# A minibinder against a Clostridium protein kinase domain-containing protein

Target sequence: MNNSNSYYSYLYSLTNKEIEKKYKLLGEGISRKVYDLKNGLVLKLAKGQEGYYQNSVEYYVFSKANHKYLKYLCPILCFTPKLIIMKKARPLTKTVKDEYIDIKKIRSEKSALYDLKTLTRDFMLFYEDIISTSSWGELDHKNVLIDYGCTSEHGDLYYNWLFSFYYPFNIGASPSPPSPTPQR

Starting binder, 63 residues: MSREIKLFLQLGWTIVEYEEDGEEKNIEAQVSPDTSDEEVLKAIPPLTPEEKEAVLEFLRKNR

In silico complex, binder last:
Amino acid sequence: MNNSNSYYSYLYSLTNKEIEKKYKLLGEGISRKVYDLKNGLVLKLAKGQEGYYQNSVEYYVFSKANHKYLKYLCPILCFTPKLIIMKKARPLTKTVKDEYIDIKKIRSEKSALYDLKTLTRDFMLFYEDIISTSSWGELDHKNVLIDYGCTSEHGDLYYNWLFSFYYPFNIGASPSPPSPTPQR
Amino acid sequence: MSREIKLFLQLGWTIVEYEEDGEEKNIEAQVSPDTSDEEVLKAIPPLTPEEKEAVLEFLRKNR
């Protein structure tokens, strides 16, 4: 069995060129590239500050969300601002043509609409992105959010302030990234 | 300076972006209030002395 810490250390030691050479690009947005790790995981690589920001927001949400909301979130397994390791979900855009989802159709919980509105408000996320079909994927026969790093205007102010500290925040336990030693 | 470096603070990480041999690179270092200048400089070893001073000045300005 692979040691998860050793595997993540390996991934975090790769340069951007090495990642691109080794892994298939699944998608690219303005802020991030997503690569298939071929083992049920994906790698979200930041393309600069907005990528660091969105990776950081996603990690913050996943780490701080009340346990009852975790069922709506595609799990993050490892984090630095440059690079998230996340479970691979099948994009909902493969089966839903509409630009926006109907929450009541893609989730069975009676509370789903209320839960997602509450999660969005509490974390100051951009609701239009939360209801975008492109933000969802299927994992283990359930539809989950695969993109939850885009914030509202108020969230932009809050998170830029929060993330500007170089102090550690108590944001919950996470797998440690590789040593802070610079990559070569 | 012979090359441009870009500096960011993100959730307790200091990120140094630079270009080397035509390749864009970035270094990530976790920095806390208790992290000494020497410890920060150890986390960013491939920089020139001038670039290291720029990193230290950035950290001083951002506390």
């Amino acid at each position: 069995m692979n040691n998860s810490n050793s595997y993540y250390s390996y991934l975090y030691s790769l340069t951007n060129k090495e990642i691109e050479k080794k892994y298939k690009l699944l998608g690219e947005g303005i802020s991030r590239k997503v690569y298939d790790l071929k083992n049920g995981l994906v790698l979200k690589l930041a393309k600069g500050q907005e990528g660091y920001y969105q990776n950081s927001v996603e990690y913050y949400v996943f780490s701080k969300a009340n346990h009852k909301y975790l069922k709506y979130l595609c799990p993050i397994l490892c984090f630095t601002p440059k690079l998230i390791i996340m479970k691979k979900a099948r994009p909902l855009t493969k089966t839903v043509k509409d630009e926006y989802i109907d929450i009541k159709k893609i989730r069975s919980e009676k509370s789903a609409l209320y839960d997602l509105k509450t999660l969005t408000r509490d974390f100051m996320l951009f609701y239009e992105d939360i209801i975008s079909t492109s933000s969802w994927g299927e994992l283990d026969h359930k539809n989950v959010l695969i993109d939850y790093g885009c914030t509202s205007e108020h969230g932009d102010l809050y998170y830029n302030w929060l993330f500007s500290f170089y102090y550690p925040f108590n944001i919950g336990a996470s797998p440690s990234p590789p040593s802070p030693t610079p990559q070569r | 300076m012979s090359r441009e470096i870009k500096l960011f603070l993100q959730l307790g990480w200091t990120i140094v972006e630079y270009e080397e041999d035509g390749e864009e690179k970035n270094i990530e270092a976790q920095v806390s209030p208790d992290t000494s200048d020497e410890e920060v400089l150890k986390a960013i070893p491939p920089l020139t002395p001038e670039e290291k001073e720029a990193v230290l000045e950035f950290l001083r300005k951002n506390r």

The site spans a target helix bearing Gln49, Tyr52, Tyr53, Ser56 and Tyr60, the stretch from Phe79 to Lys82, and an aromatic segment from Phe163 to Phe169. The binder meets it mainly with three strands. All structures and outcomes here are model predictions, and none comes from an experiment. Each candidate mutates the incumbent, the best binder so far, and is compared with it.

## Strands facing Tyr52

The first candidate carries F8M and I15F. Binder Phe8 rests against target Gln49 and Tyr52, and Ile15 against Tyr52 and Pro81. The change seems to hurt predicted binding, and the starting design stays. The model cannot place the candidate reliably. Losing a flat ring at position 8 or crowding position 15 could each be responsible.

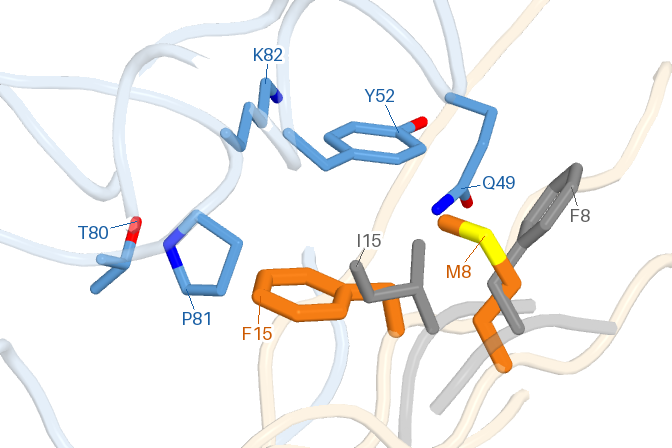
F8M and I15F near target Gln49, Tyr52 and Pro81, with old side chains gray, new ones orange and target residues blue. The close-ups each come from a single predicted structure, whose polar contacts are dashed; a bond that most other predictions lack is treated as absent in the text.

Q10F comes with I15V, which trims that same isoleucine. Binder Gln10 hydrogen-bonds to target Gln49 and touches Tyr52, Ser56, Pro81 and Phe163. The pair leaves the binder's predicted hold much tighter, and this becomes the incumbent. Phe10 gives up the hydrogen bond but adds target Tyr53, while Val15 keeps the isoleucine's partners. The pose shifts: binder Leu11 reaches target Tyr60, Leu59 reaches Tyr166, and Glu23 trades a hydrogen bond to Thr15 for a salt bridge with Lys17. A ring plausibly suits this aromatic pocket better than an amide, though Val15 may share the credit.

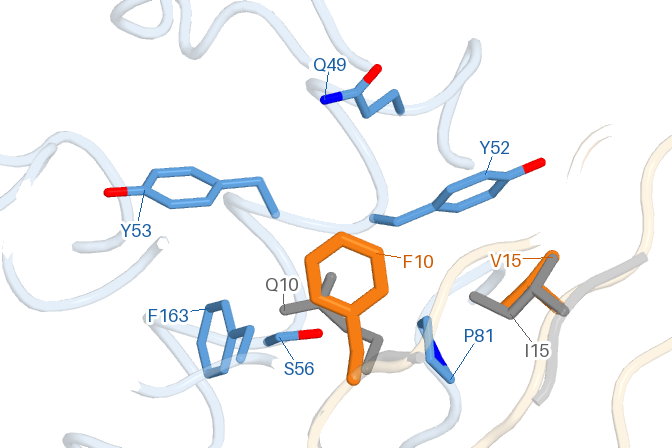
Q10F and I15V among target Tyr52, Tyr53, Pro81 and Phe163.

## The rim of the site

K6L and N62R alter binder Lys6, which grazes target Phe169, and Asn62, which lies against Tyr166. The candidate is predicted to be far less able to bind and is dropped. No dependable pose emerges, and the modest original contacts do not explain the loss.

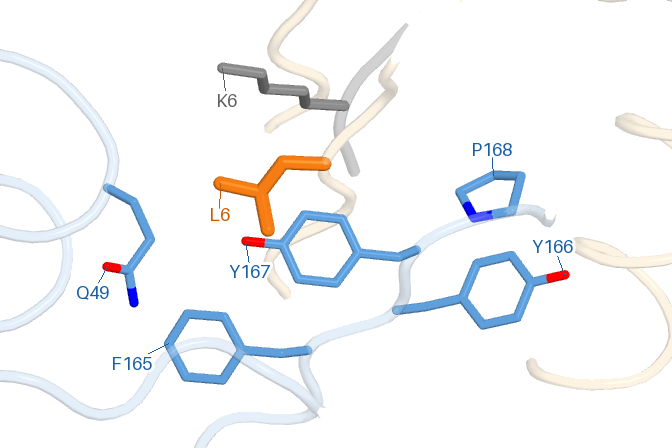
K6L beside target Gln49, Phe165 and Tyr166.

In S2W with L59D, binder Ser2 has no lasting target contact, while Leu59 leans on target Tyr166. The candidate's computed binding is much weaker than the incumbent's, so it is set aside. Its placement is uncertain. Aspartate is probably a poor substitute for leucine against a ring, but the tryptophan could also interfere.

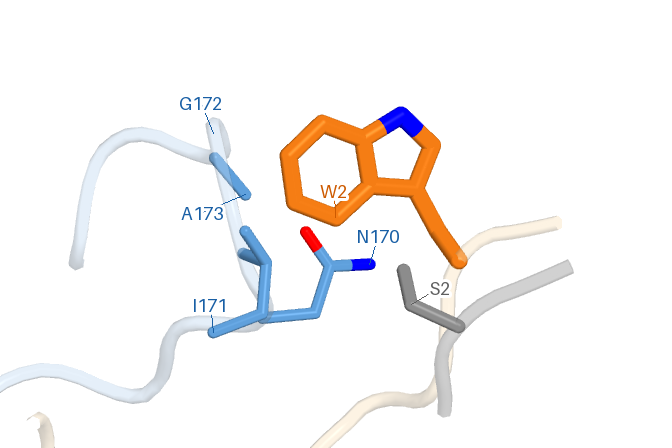
S2W near target Asn170 and Ile171.

E4A and E23F remove two acids: binder Glu4 touches target Asn170, and Glu23 pairs with Lys17. The model expects binding to fall steeply, and the incumbent stays. There is no trustworthy pose to inspect, although phenylalanine cannot form the salt bridge, which may contribute.

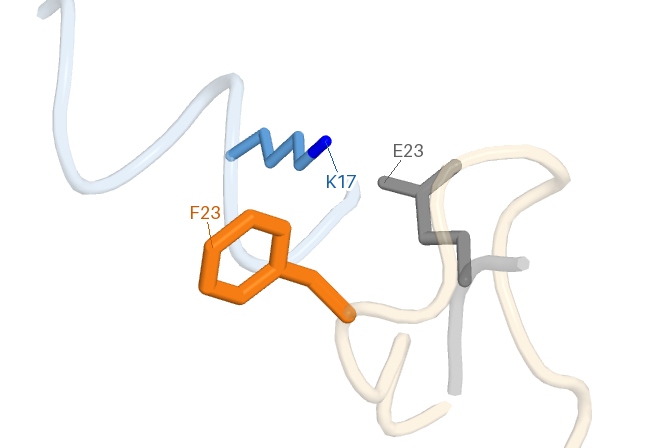
E23F beside target Lys17.

T14L and Q30E change binder strand residues that make no consistent contact with the target. With them, the predicted association improves greatly, and both are carried forward. Neither new side chain engages the target steadily, but the pose shifts and binder Asn26 picks up a hydrogen bond to target Tyr52. The benefit may be indirect, perhaps through how the binder's sheet sits.

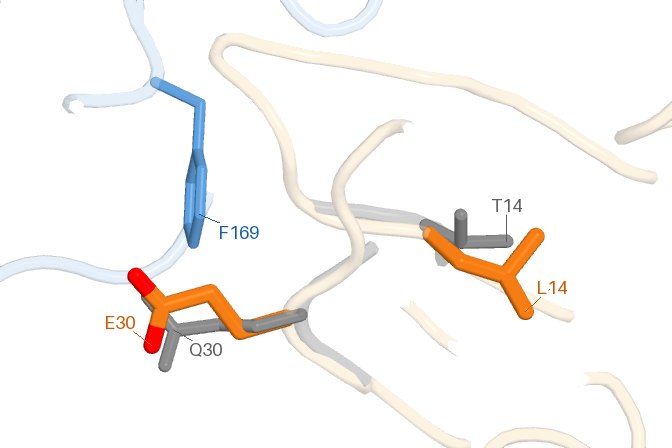
T14L and Q30E with target Phe169.

## The first strand and its loop

F10L and L11I act on neighbors. Binder Phe10 sits among target Tyr52, Tyr53, Ser56, Pro81 and Phe163, and Leu11 touches Ser56, Tyr60, Phe79 and Phe163. The change seems to hurt predicted binding badly and is not kept. Leu10 retains only Tyr52 and Pro81, while Ile11 exchanges Phe79 for Phe169. Hydrophobicity alone appears insufficient here, and shape probably matters too.

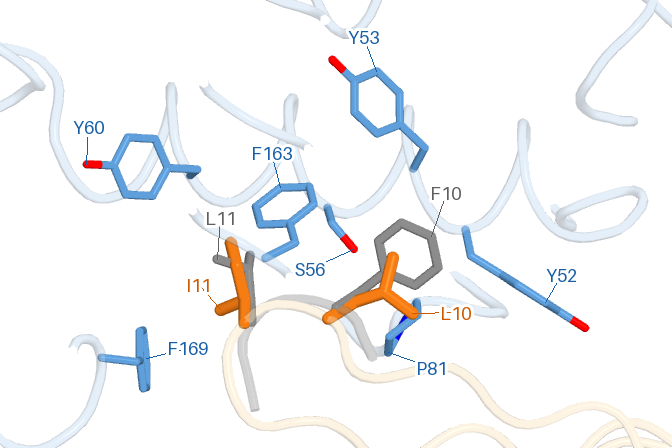
F10L and L11I among target Tyr52, Tyr53, Tyr60 and Phe163.

F8H with F10I replaces the binder's ring against target Gln49 and Tyr52, along with its ring in the pocket. This leaves the modelled hold far looser, so both phenylalanines remain. His8 keeps its partners and adds a hydrogen bond to Gln49, but Ile10 misses Tyr53 and binder Leu11 loses Tyr60. The polar gain apparently cannot offset the poorer packing.

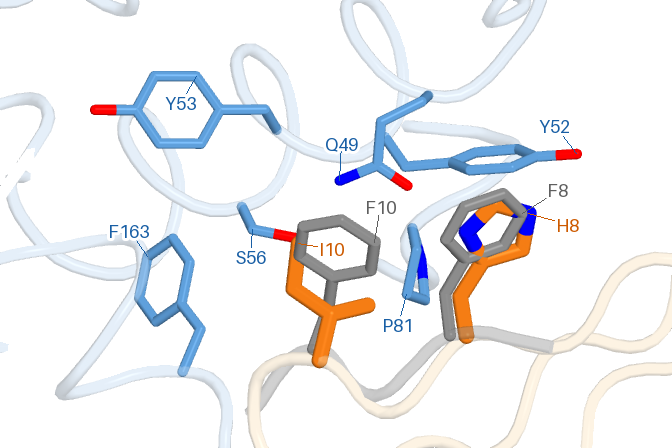
F8H and F10I near target Gln49, Tyr52 and Tyr53.

L9W and R63Y change binder Leu9 and Arg63, both in contact with target Tyr166. The candidate is predicted to be less able to bind and is passed over. Both new rings meet target Tyr167 instead, and binder Glu23 regains its hydrogen bond to Thr15. Tyr166 may be the more valuable partner.

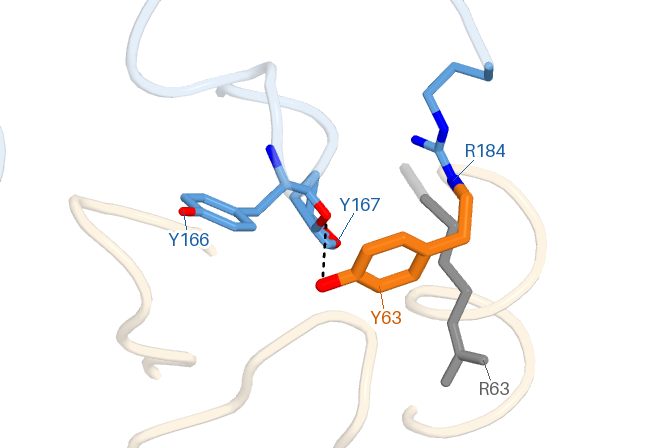
R63Y near target Tyr166 and Tyr167.

F8L with L9Y removes the binder's ring beside target Gln49 and Tyr52 and adds one where Leu9 meets Tyr166. Computed binding is much weaker than the incumbent's, and neither mutation is adopted. The model settles on no clear pose. As with F8M, this accompanies loss of the ring at position 8, though neither candidate isolates it.

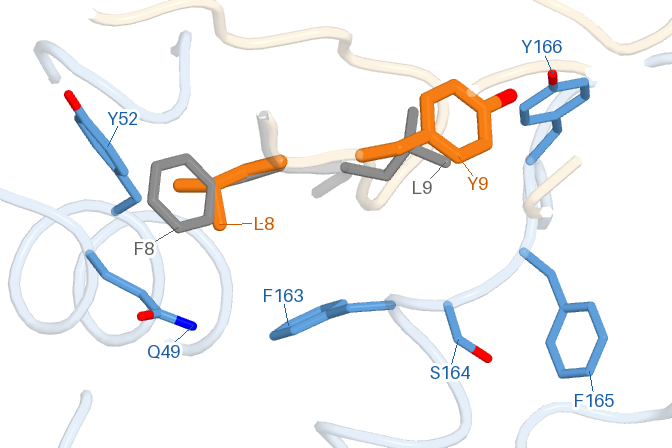
F8L and L9Y near target Gln49, Tyr52 and Tyr166.

F10E puts an acid in place of the binder's pocket ring, while E30Q restores the original glutamine at a position without steady target contact. The model expects binding to drop sharply, and the incumbent stands. Glu10 reaches only target Tyr52 and Pro81, and Gln30 stays unengaged. A charge among rings is probably costly, and the reversion may also undo an earlier gain.

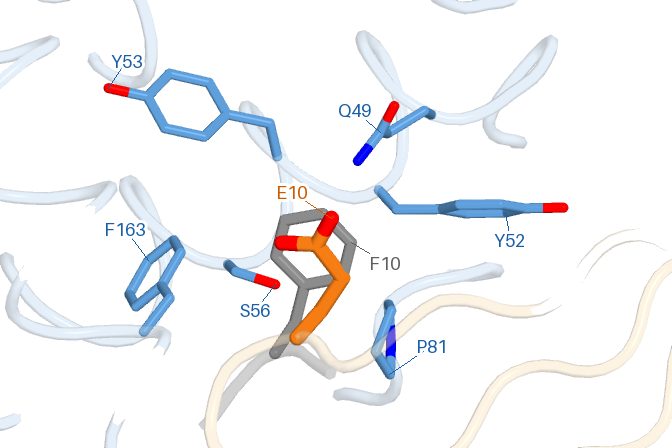
F10E among target Tyr52, Tyr53, Pro81 and Phe163.

L11F enlarges the binder's leucine between target Ser56, Tyr60, Phe79 and Phe163. E28D shortens Glu28, which hydrogen-bonds to target Thr80 and the Lys82 backbone. With both, the predicted association deteriorates markedly, and they are discarded. Asp28 preserves those bonds, but Phe11 swaps Phe79 for Leu162, and binder Phe10 loses Ser56. Crowding at position 11 is a plausible cause.

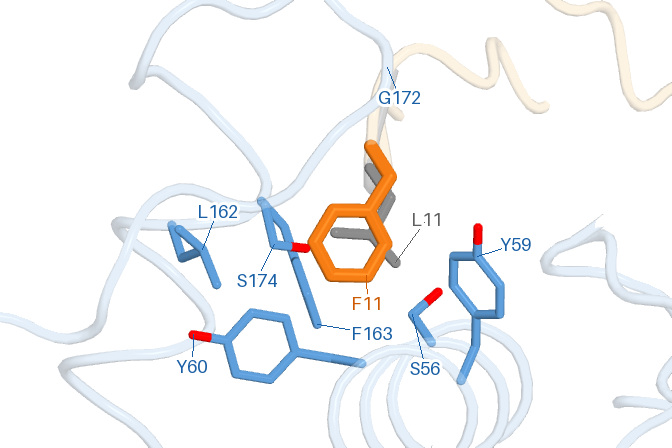
L11F near target Ser56, Tyr60, Leu162 and Phe163.

## Polar contacts around Tyr52 and Lys82

E17S is paired with R60V. Binder Glu17 lies against target Tyr52 and hydrogen-bonds to it, whereas Arg60 has no stable target partner. The change seems very harmful to predicted binding and is dropped. Ser17 only brushes Tyr52, and Val60 finds no partner. In the shifted pose, binder Glu24 bonds to Tyr52 and Phe58 meets Tyr166. Serine may be too short for this role, or Val60 may unsettle the binder's helix.

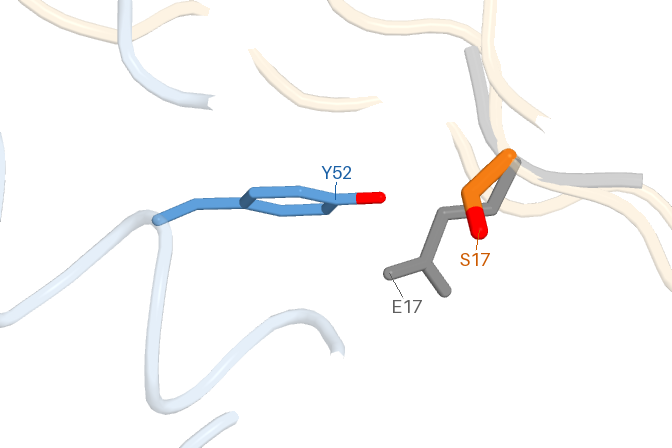
E17S beside target Tyr52.

N26D and E28F alter binder Asn26, which bonds to target Tyr52 and touches Lys82, and Glu28, which bonds to Thr80 and the Lys82 backbone. They leave the predicted hold much looser and are not retained. The pose moves, with Asp26 forming a salt bridge to Lys82 and Phe28 contacting Tyr52, Pro81 and Lys82. Binder Glu23 also leaves target Lys17. The new contacts likely fail to repay the lost hydrogen bonds.

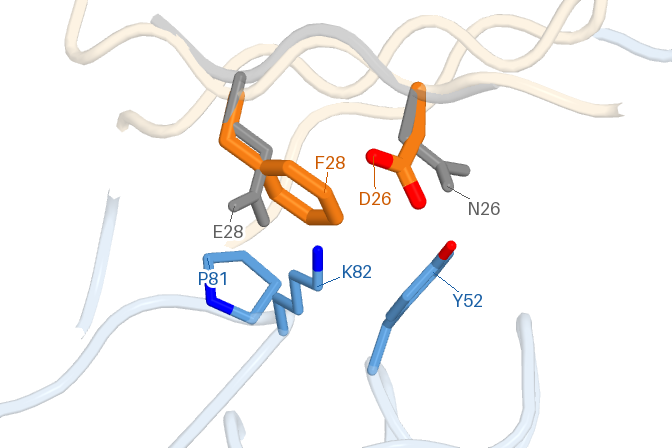
N26D and E28F near target Tyr52, Pro81 and Lys82.

E17D shortens the binder's acid at target Tyr52, and N62R replaces an asparagine that now only skims Ser164, Phe165 and Tyr166. The candidate is predicted to be better able to bind and becomes the incumbent. Asp17 keeps the hydrogen bond and packing, while Arg62 remains marginal, so contacts do not explain the gain. A shorter acid may sacrifice less flexibility on binding. N62R is evidently tolerated here, which casts suspicion on its earlier companion K6L, although the background differs.

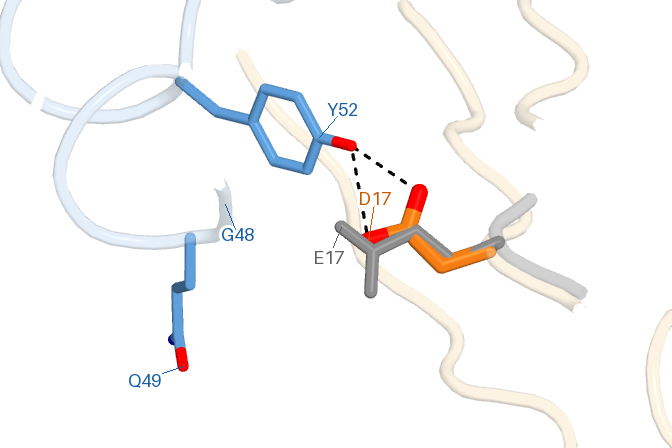
E17D near target Gln49 and Tyr52.

## The Tyr166 and Tyr167 loop

F10I returns alongside G12M. Binder Phe10 occupies the pocket, and Gly12 makes a backbone-to-backbone hydrogen bond with target Tyr167. Computed binding is far weaker than the incumbent's, so the candidate is set aside. Ile10 gains target Phe165 but loses Tyr53 and Ser56, and Met12 holds no steady contact. As the pose shifts, binder Leu9, Val31 and Pro33 all leave Tyr166. Besides the missing ring, the loop may need a backbone shape that glycine adopts most easily.

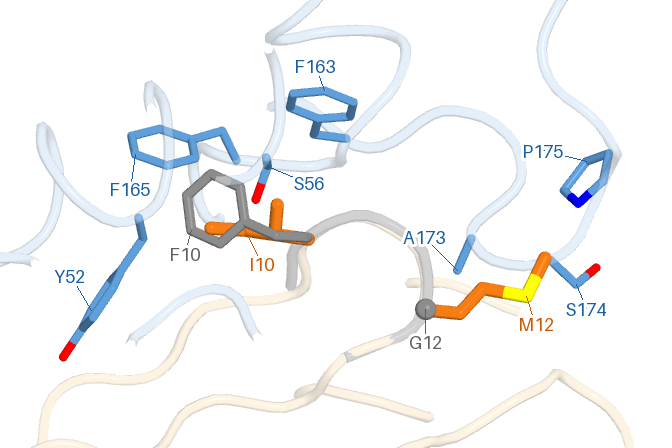
F10I and G12M near target Tyr52, Ser56, Phe163 and Phe165.

L9F and R62K change binder Leu9, against target Tyr166, and Arg62, which grazes Ser164 and Tyr166. The model expects binding to hold about level, and the incumbent is kept. Both new side chains contact Tyr166, and binder Pro33 gains Tyr167, but Leu11 loses Tyr60 and Leu59 loses Tyr166. These exchanges may roughly cancel.

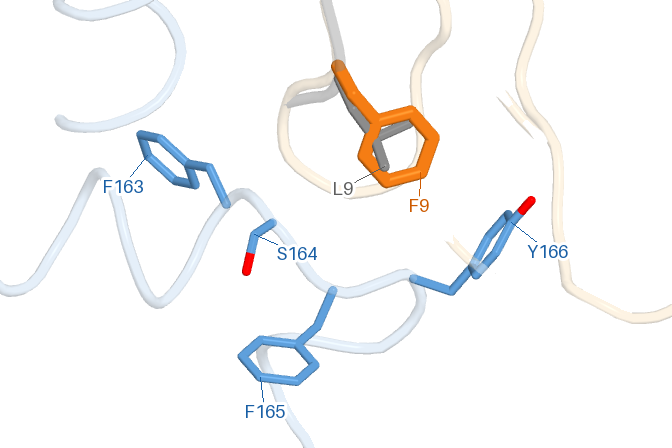
L9F near target Phe163, Phe165 and Tyr166.

## The whole interface

The best design carries Q10F, T14L, I15V, E17D, Q30E and N62R. It is predicted to bind far better than the starting binder, with a confidently modelled interface.

Final sequence: MSREIKLFLFLGWLVVDYEEDGEEKNIEAEVSPDTSDEEVLKAIPPLTPEEKEAVLEFLRKRR

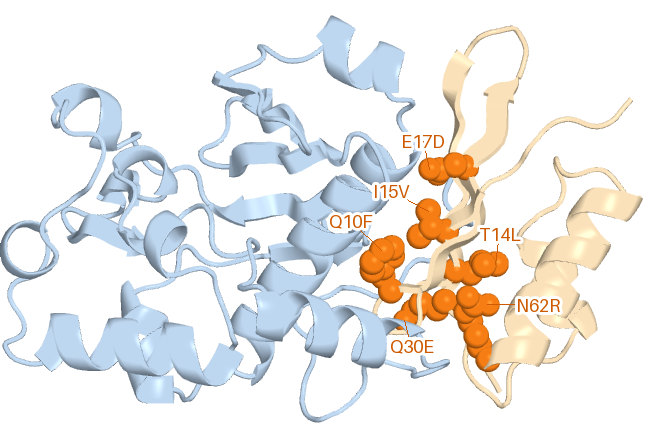
The final complex, with the target pale blue, the binder pale orange and side chains that differ from the start as orange spheres.

Because mutations come in pairs, each positional preference is an inference. The predictions favor phenylalanine at binder position 10, the only residue tried there that reaches target Tyr53, flanked by Phe8 and Leu11. Binder Trp13, never varied, covers target Thr80 and Pro81, and a compact Val15 meets Tyr52 and Pro81.

Around this core, the predictions favor hydrogen bonds from binder Asp17 and Asn26 to target Tyr52, and from Glu28 to Thr80 and the Lys82 backbone, with Glu23 near Lys17. They also favor keeping binder Gly12 bonded to target Tyr167, and Leu9, Val31, Pro33, Leu59 and Arg63 around Tyr166. Leu14 and Glu30 are worth retaining despite lacking steady contacts.

The predictions argue against aliphatic or acidic residues at binder position 10, replacing Phe8, Leu11 or Gly12, and trading the polar rim's hydrogen bonds for hydrophobic bulk.